# A helical minibinder against a PAC domain-containing protein

The target is a PAC domain-containing protein from Eubacteriales, possibly a single domain of it: MDKPIHPKLLSIIPIAKAVAETFGSNCEVVIHDFRNMENSIVAIFNGHVTGRTIETQMSEPILSKINKHQEGHDVYNYTGKSTLGRELKSTTTFMKDDDGEIVGCMCINFDITDLLSARNVMNELCKVDEKEIEVIGEINKVNDVLYDIVEGTIHKFGRPVIYLTKDEKVSIVKDLEEKGVFLIKGAIDYVANSLQVSRYTIYNYLDGIREGK

The starting binder has 72 residues: NSSSGRDAKGQELLRILRRNIARDIPRIRGPKRQEYADEFARIQAEYADDDEQLALHLAKLLVRMERRLERQ

The predicted pose of the binder on its target:
């Protein structure tokens, strides 16, 4: 009660506020001073996430966090739940004095409940029939089968083409070259369109691949 | 003449398809490995005299095998 906040903890309070402000109302950041174990919270931002304030410190015990994470070892992105059943992604970083003694910690409790719900909605909306259809058996031209190889090779990355890096696009072109796709008339233009690059870009990739370097 | 229909690009495609299928068969796990090996042999025997049909069916087999490998 009579001691001022330890200088090491005081210096990180502005950083804790910056983290909370940057990531929004679901990001609680708490500073604990271990010299005052009965009322260890000396700063809290977005305390509504766990229902805590400096004045109404609930008994989510600091000792439990210490025991869980073995004193002195920082723990990142671990799972938890608030007393209100919200899903938390949490981090605990310990603060040490110049002698290496632990004087407190910074805890980040990020409420991810709504993010998990949004993810589930996106997964349901993006769900496709993953049963392999014998569509390939109905194709009567070798060129169309090889174009299916192009689409399948791109699809392996699980991301839209717009997010593919140059190295990923080069890897795709290398795989297609190894499968004989570029032996087909028009394949350069087809692959360029599929990868959203110019035909000159495809030629440049192929030149590098064919030189073996 | 019929040898011009078997141009260098057509023969190179067949070589590449055979190479890729042969490389991939050992990577298939379970009873499907033998099923694909049998299909490979059957396609080559059945379409030996028709390079276009041979390439078509080899390419189809390759697609099916690559999809199987992705699921493993």

The site combines nonpolar side chains, including the target's Ile136, Val142, Val145, Leu146, Ile149 and Leu183, with charged ones. From binder helix 1, Leu13 rests against target Leu146, Gly180 and Leu183. From helix 3, Leu56, Ala59, Lys60 and Val63 cover the target stretch from Ile136 to Ile149, while Glu66, Arg67 and Glu70 form salt bridges. All structures and binding effects described here are inferred by computation, not observed.

## The flanks of the interface

The variant G10L/Q11R/M65I is expected to help. None of these binder positions touches the target steadily, before or after, so contacts do not explain the gain. Replacing flexible glycine with leucine may stabilize helix 1. All three mutations are carried forward.

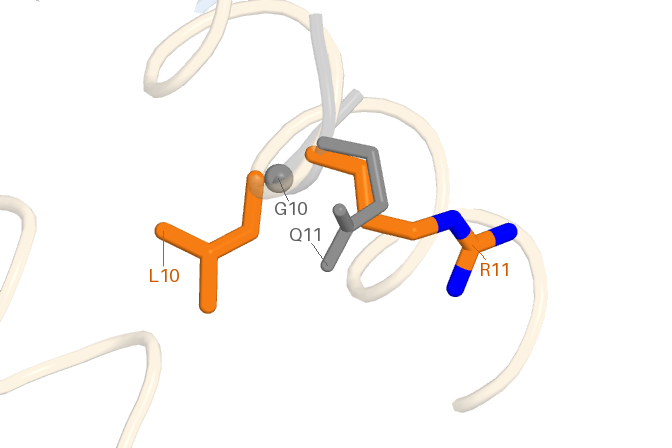
G10L and Q11R, with no target residue near enough to draw; close-ups show old side chains in gray, new ones in orange and target residues in blue. Throughout, dashed lines are the polar contacts of just the one model drawn; the text goes by what most predictions agree on, which may be fewer bonds.

## The surface around target Asp148, Ile149 and Lys179

E12Q/R67E is predicted to diminish binding greatly relative to the best design so far. Beforehand, binder Glu12 lies against target Leu183, and binder Arg67 pairs with target Asp148 while hydrogen-bonding to the backbone of target Ile133. The variant cannot be placed reliably. Repulsion between the new glutamate and target Asp148 is a plausible cause, though E12Q may contribute.

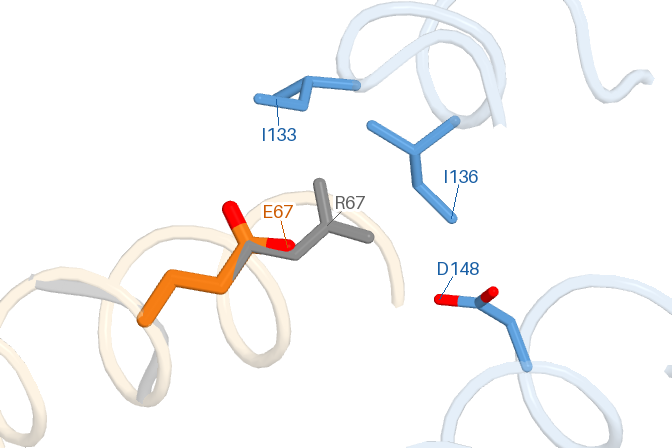
R67E, overlaid on the earlier pose, with target Ile133, Ile136 and Asp148.

With G5D/L62F, the modelled interface improves. Binder Leu62 only grazes target Ile149, whereas Phe62 settles against both Ile149 and Lys179 of the target. The larger ring probably fills space that leucine leaves open. Binder position 5 makes no lasting contact either way, but an indirect contribution remains possible. Both mutations are kept.

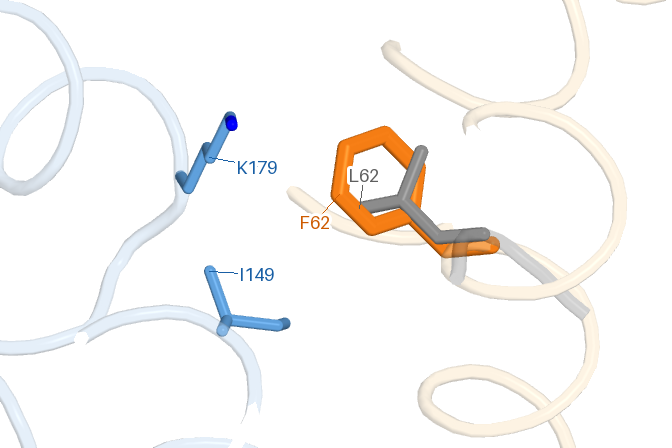
L62F beside target Ile149 and Lys179.

L13Q/E66Q is expected to hurt badly. In the best design so far, binder Leu13 sits on target Leu146 and Gly180, and binder Glu66 bridges target Lys156 and Lys179. The variant has no dependable bound arrangement. Glutamine makes the first position polar and the second neutral, and either change could be responsible.

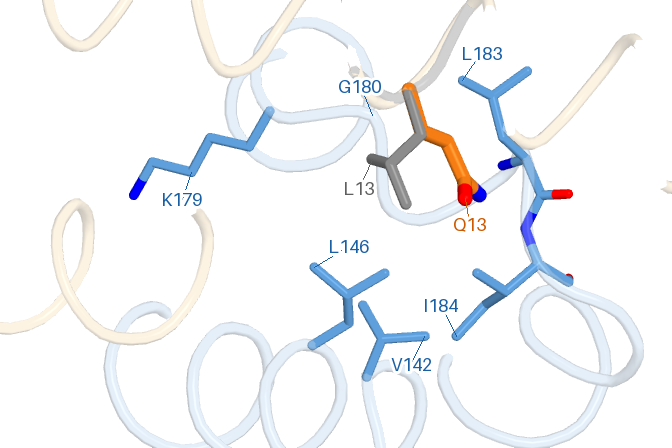
L13Q, overlaid on the earlier pose, near target Leu146, Gly180, Leu183 and Ile184.

## The target loop from Ile139 to Lys141

The modelled interface deteriorates sharply with A8F/L56V/K60R. Binder Lys60 lies along target Ile136, Ile139 and Val145 and hydrogen-bonds to the target backbone at Gly137 and Ile139. Arg60 retains none of this, suggesting that positive charge alone is insufficient. At binder position 56, contact slides from target Ile139, Asn140 and Lys141 to Lys141, Val142 and Val145, while position 8 stays unengaged. Binder Leu13, Asn20 and Phe62 also lose contacts.

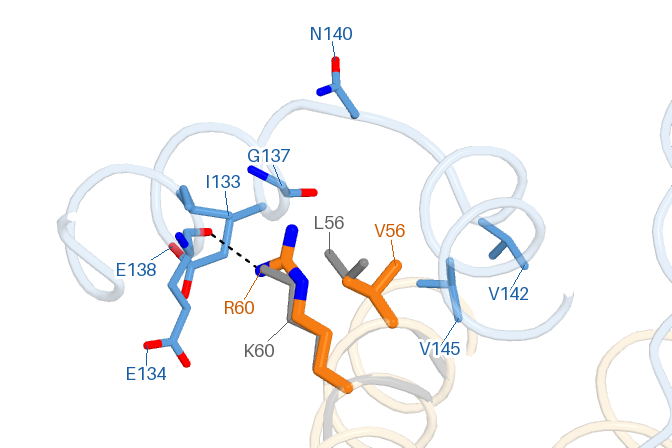
L56V and K60R, with the old binder overlaid on the new pose, near target Gly137, Asn140, Val142 and Val145.

## The regions of target Leu146 and Lys156

For L13V/E66L, binding is predicted to diminish steeply. No trustworthy pose replaces the one in which binder Leu13 meets target Leu146 and Gly180 and binder Glu66 pairs with target Lys156 and Lys179. Valine is nonpolar but shorter than leucine, and Leu66 cannot form salt bridges. Because these positions again change together, their effects cannot be separated.

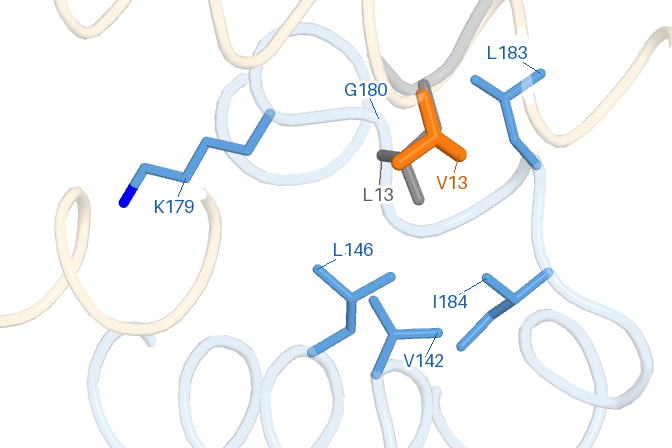
L13V, overlaid on the earlier pose, near target Val142, Leu146, Gly180 and Ile184.

L14A/E70D is predicted to boost binding. Binder Asp70 preserves the salt bridge to target Lys156 with a shorter side chain, and position 14 remains off the interface. Elsewhere, binder Leu10 gains target Val142 and binder Leu13 gains target Ile184, while binder Arg23 loses its salt bridge to target Glu178. Helix 1 may be settling into closer nonpolar contact. Both mutations join the best design so far.

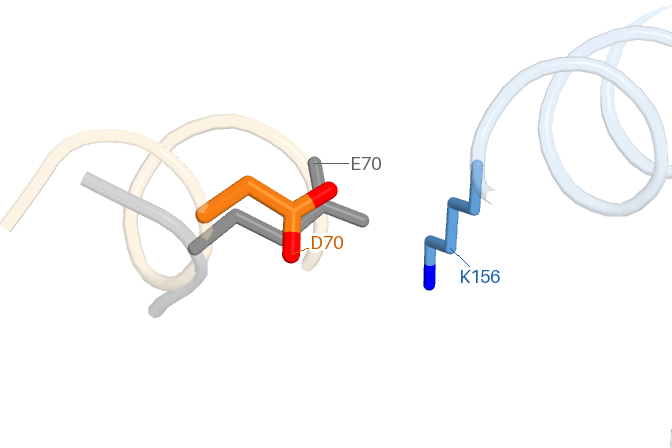
E70D beside target Lys156.

## Binder helix 3 along target Val142 to Asp148

N20K/Y36R/A59L is expected to hurt severely. Binder Ala59 fits against target Val145, binder Asn20 brushes target Glu178 and Lys179, and binder Tyr36 has no stable partner on the target. After mutation, the binder's placement is uncertain. Leucine may be too bulky for the alanine's space, although losing the tyrosine could also disturb the binder's fold.

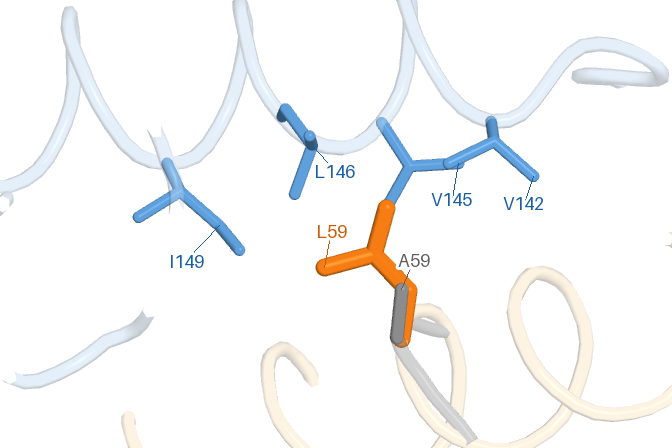
A59L, overlaid on the earlier pose, with target Val142, Val145, Leu146 and Ile149.

With Y36K/E52D/L56R, the modelled interface deteriorates drastically. Binder Leu56 had covered target Asn140, Lys141 and Val142, with binder Glu52 just reaching that valine and Tyr36 out of contact. No convincing complex emerges. Arginine puts a charge near a target lysine and valine, a likely mismatch, but its effect is not isolated.

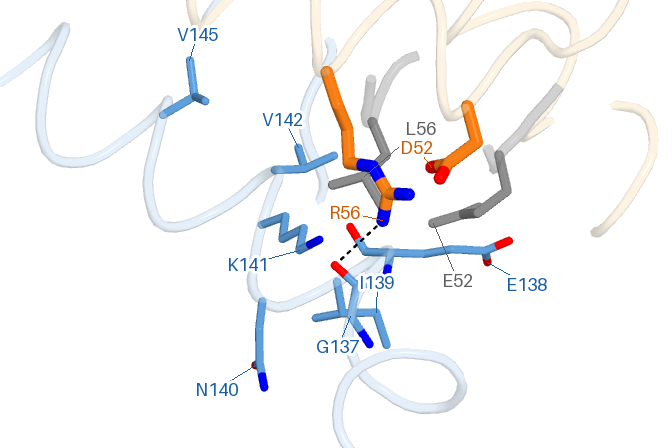
L56R and E52D near target Ile139, Asn140, Lys141 and Val142.

Y36R/E52I/R67W is predicted to diminish binding. Binder Trp67 forfeits the arginine's salt bridge to target Asp148 and its contact with target Glu132, while binder position 36 still touches nothing steadily on the target. The pose shifts: binder Ile52 meets target Glu138 and Ile139, and binder Arg6 and Gln53 gain contacts there too. These apparently fail to offset the lost bridge and further losses at binder Leu10, Leu56 and Lys60.

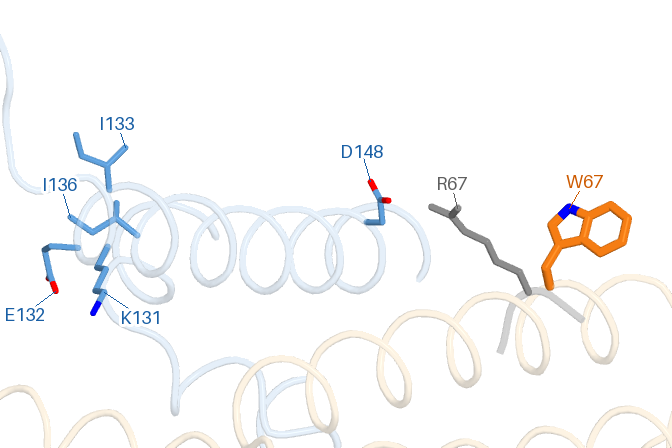
R67W with target Glu132, Ile133, Ile136 and Asp148.

## The binder's ends and helix 1

R6V/D70P is expected to hurt. Binder Val6 loses the arginine's faint contact with target Asn143 and Ile184, and binder Pro70 loses the salt bridge to target Lys156. Proline also lacks a backbone amide hydrogen, so distortion of the end of helix 3 may matter more than the missing charge.

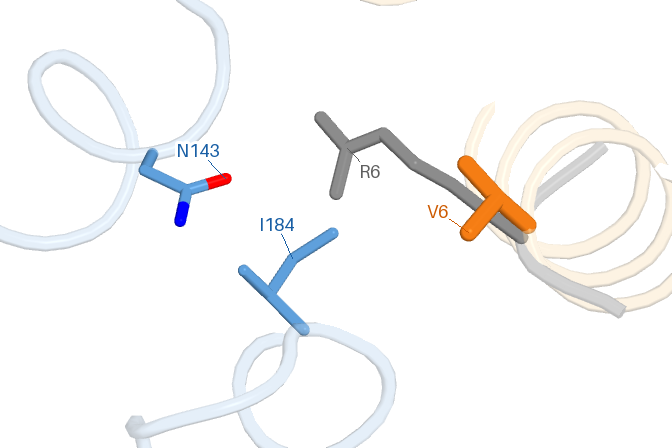
R6V near target Asn143 and Ile184.

Predicted binding diminishes greatly with L10A/I25V. Binder Ala10 no longer reaches target Val142, and binder Leu13 trades target Ile184 for Leu183. Binder position 25 is outside the interface in both designs. The result suggests that position 10 benefits from a large nonpolar side chain, though I25V could act through the fold.

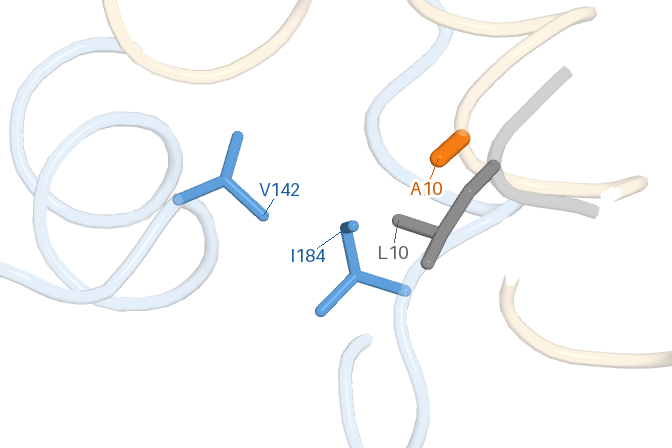
L10A with target Val142 and Ile184.

The modelled interface deteriorates with K9G/R68Q, for reasons the contacts leave unclear. Binder Lys9 skims target Leu183, and Gly9 skims both that residue and target Ile184, which binder Leu10 now also meets. Binder position 68 stays unengaged. Glycine may destabilize helix 1.

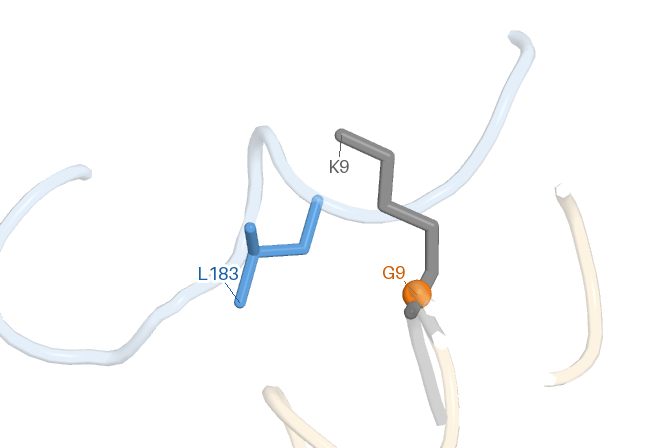
K9G beside target Leu183.

E12F/I16L is expected to hurt a great deal. In the best design so far, binder Glu12 leans on target Leu183 and binder Ile16 on target Lys179 and Gly180. The variant finds no reliable seat. Glycine exposes the target's backbone to close approach, so even a change in side-chain branching might spoil the fit, as might a bulky ring one turn away.

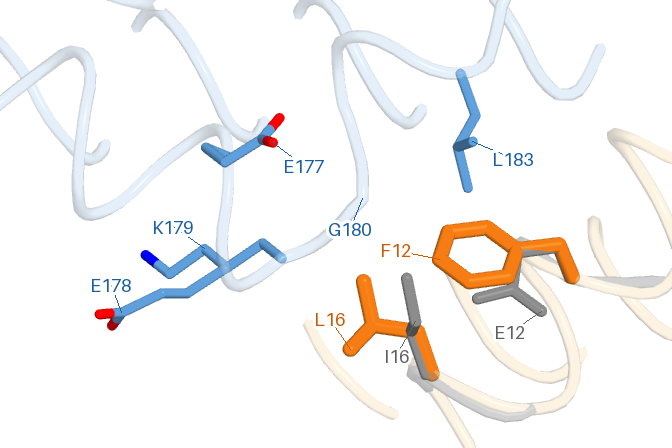
E12F and I16L, overlaid on the earlier pose, with target Lys179, Gly180 and Leu183.

## The rim and neighboring positions

N20E/R71V leaves predicted binding about the same and is not carried forward. Both positions remain marginal: binder Glu20 brushes target Glu178, and binder Val71 brushes target Ile133 instead of Glu130 and Glu132. Binder Arg64 and Arg68 gain salt bridges to target Glu134 and Glu130, respectively. Meanwhile, binder Ile16, Glu66 and Asp70 part from target Gly180, Lys179 and Lys156, in that order. The gains and losses seem to balance.

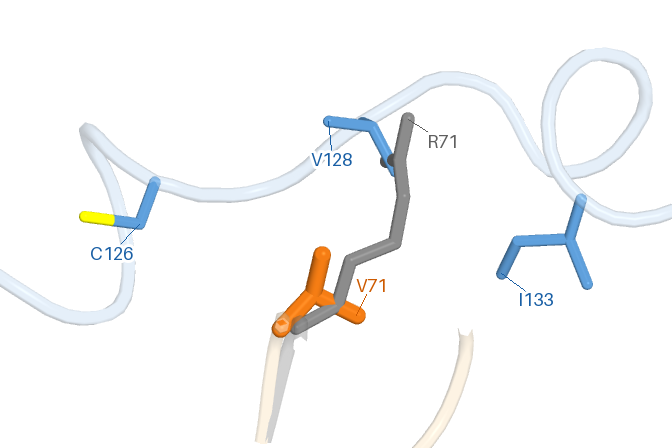
R71V, with the old binder overlaid on the new pose, near target Cys126, Val128 and Ile133.

K9Y/A55F is predicted to diminish binding sharply. Binder Lys9 and Ala55 only just reach target Leu183 and Val142, respectively, yet with aromatic replacements the complex is poorly defined. A light contact may not leave room for a ring.

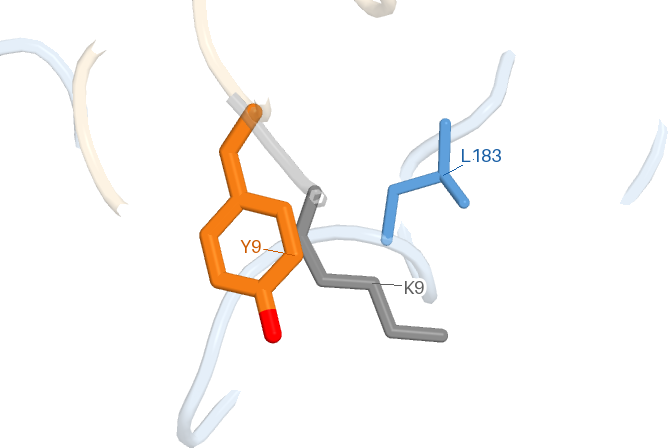
K9Y beside target Leu183.

With N20D/L56F/R67M, the modelled interface deteriorates severely. Previously, binder Asn20 grazes target Glu178 and Lys179, binder Leu56 covers target Asn140 through Val142, and binder Arg67 engages target Glu132 and Asp148. The variant cannot be positioned with confidence. Methionine's lack of charge and phenylalanine's bulk are both possible causes.

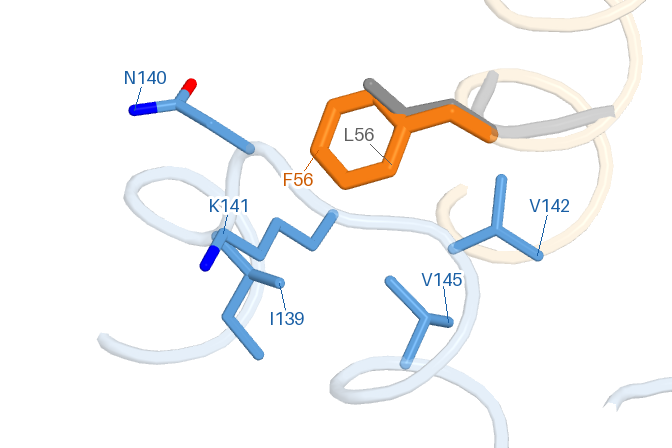
L56F, overlaid on the earlier pose, with target Asn140, Lys141, Val142 and Val145.

## The whole interface

The best design overall carries G5D/G10L/Q11R/L14A/L62F/M65I/E70D. Its interface is modelled with confidence, and it is predicted to bind far better than the starting design.

Its sequence is: NSSSDRDAKLRELARILRRNIARDIPRIRGPKRQEYADEFARIQAEYADDDEQLALHLAKLFVRIERRLDRQ

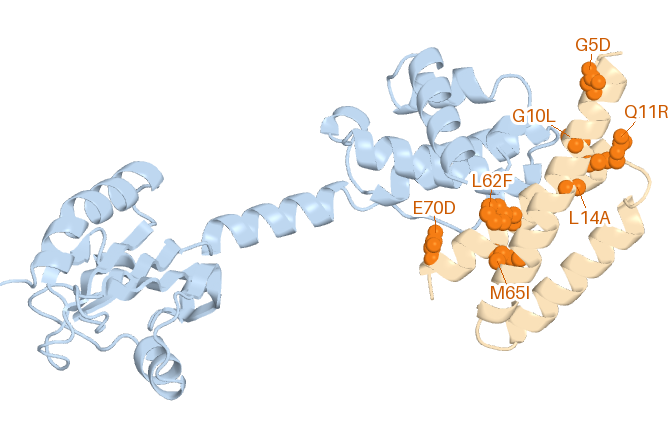
The final complex, with the target in pale blue, the binder in pale orange and side chains that differ from the start as orange spheres.

Against this target, the predictions favor a closely fitted nonpolar face with complementary charges beside it. Since mutations always come in groups, each positional preference is an inference. On binder helix 1, Leu10, Leu13 and Ile16 supply aliphatic side chains for the surface around target Val142, Leu146 and Gly180, with binder Glu12 alongside target Leu183. On helix 3, the favored pattern is leucine at 56, a small alanine at 59, an aromatic ring at 62 and the unchanged valine at 63.

Among charged residues, the predictions favor binder Lys60 for the target backbone at Gly137 and Ile139, binder Arg67 opposite target Asp148, and acids at binder positions 66 and 70 near target Lys156 and Lys179, although some of those bridges appear exchangeable. They disfavor variants that shrink the contacting leucines or make them polar, add bulk at 55, 56 or 59, remove the charge at 66 or 67, replace binder Tyr36 with a basic residue, or put glycine or proline into the binding helices.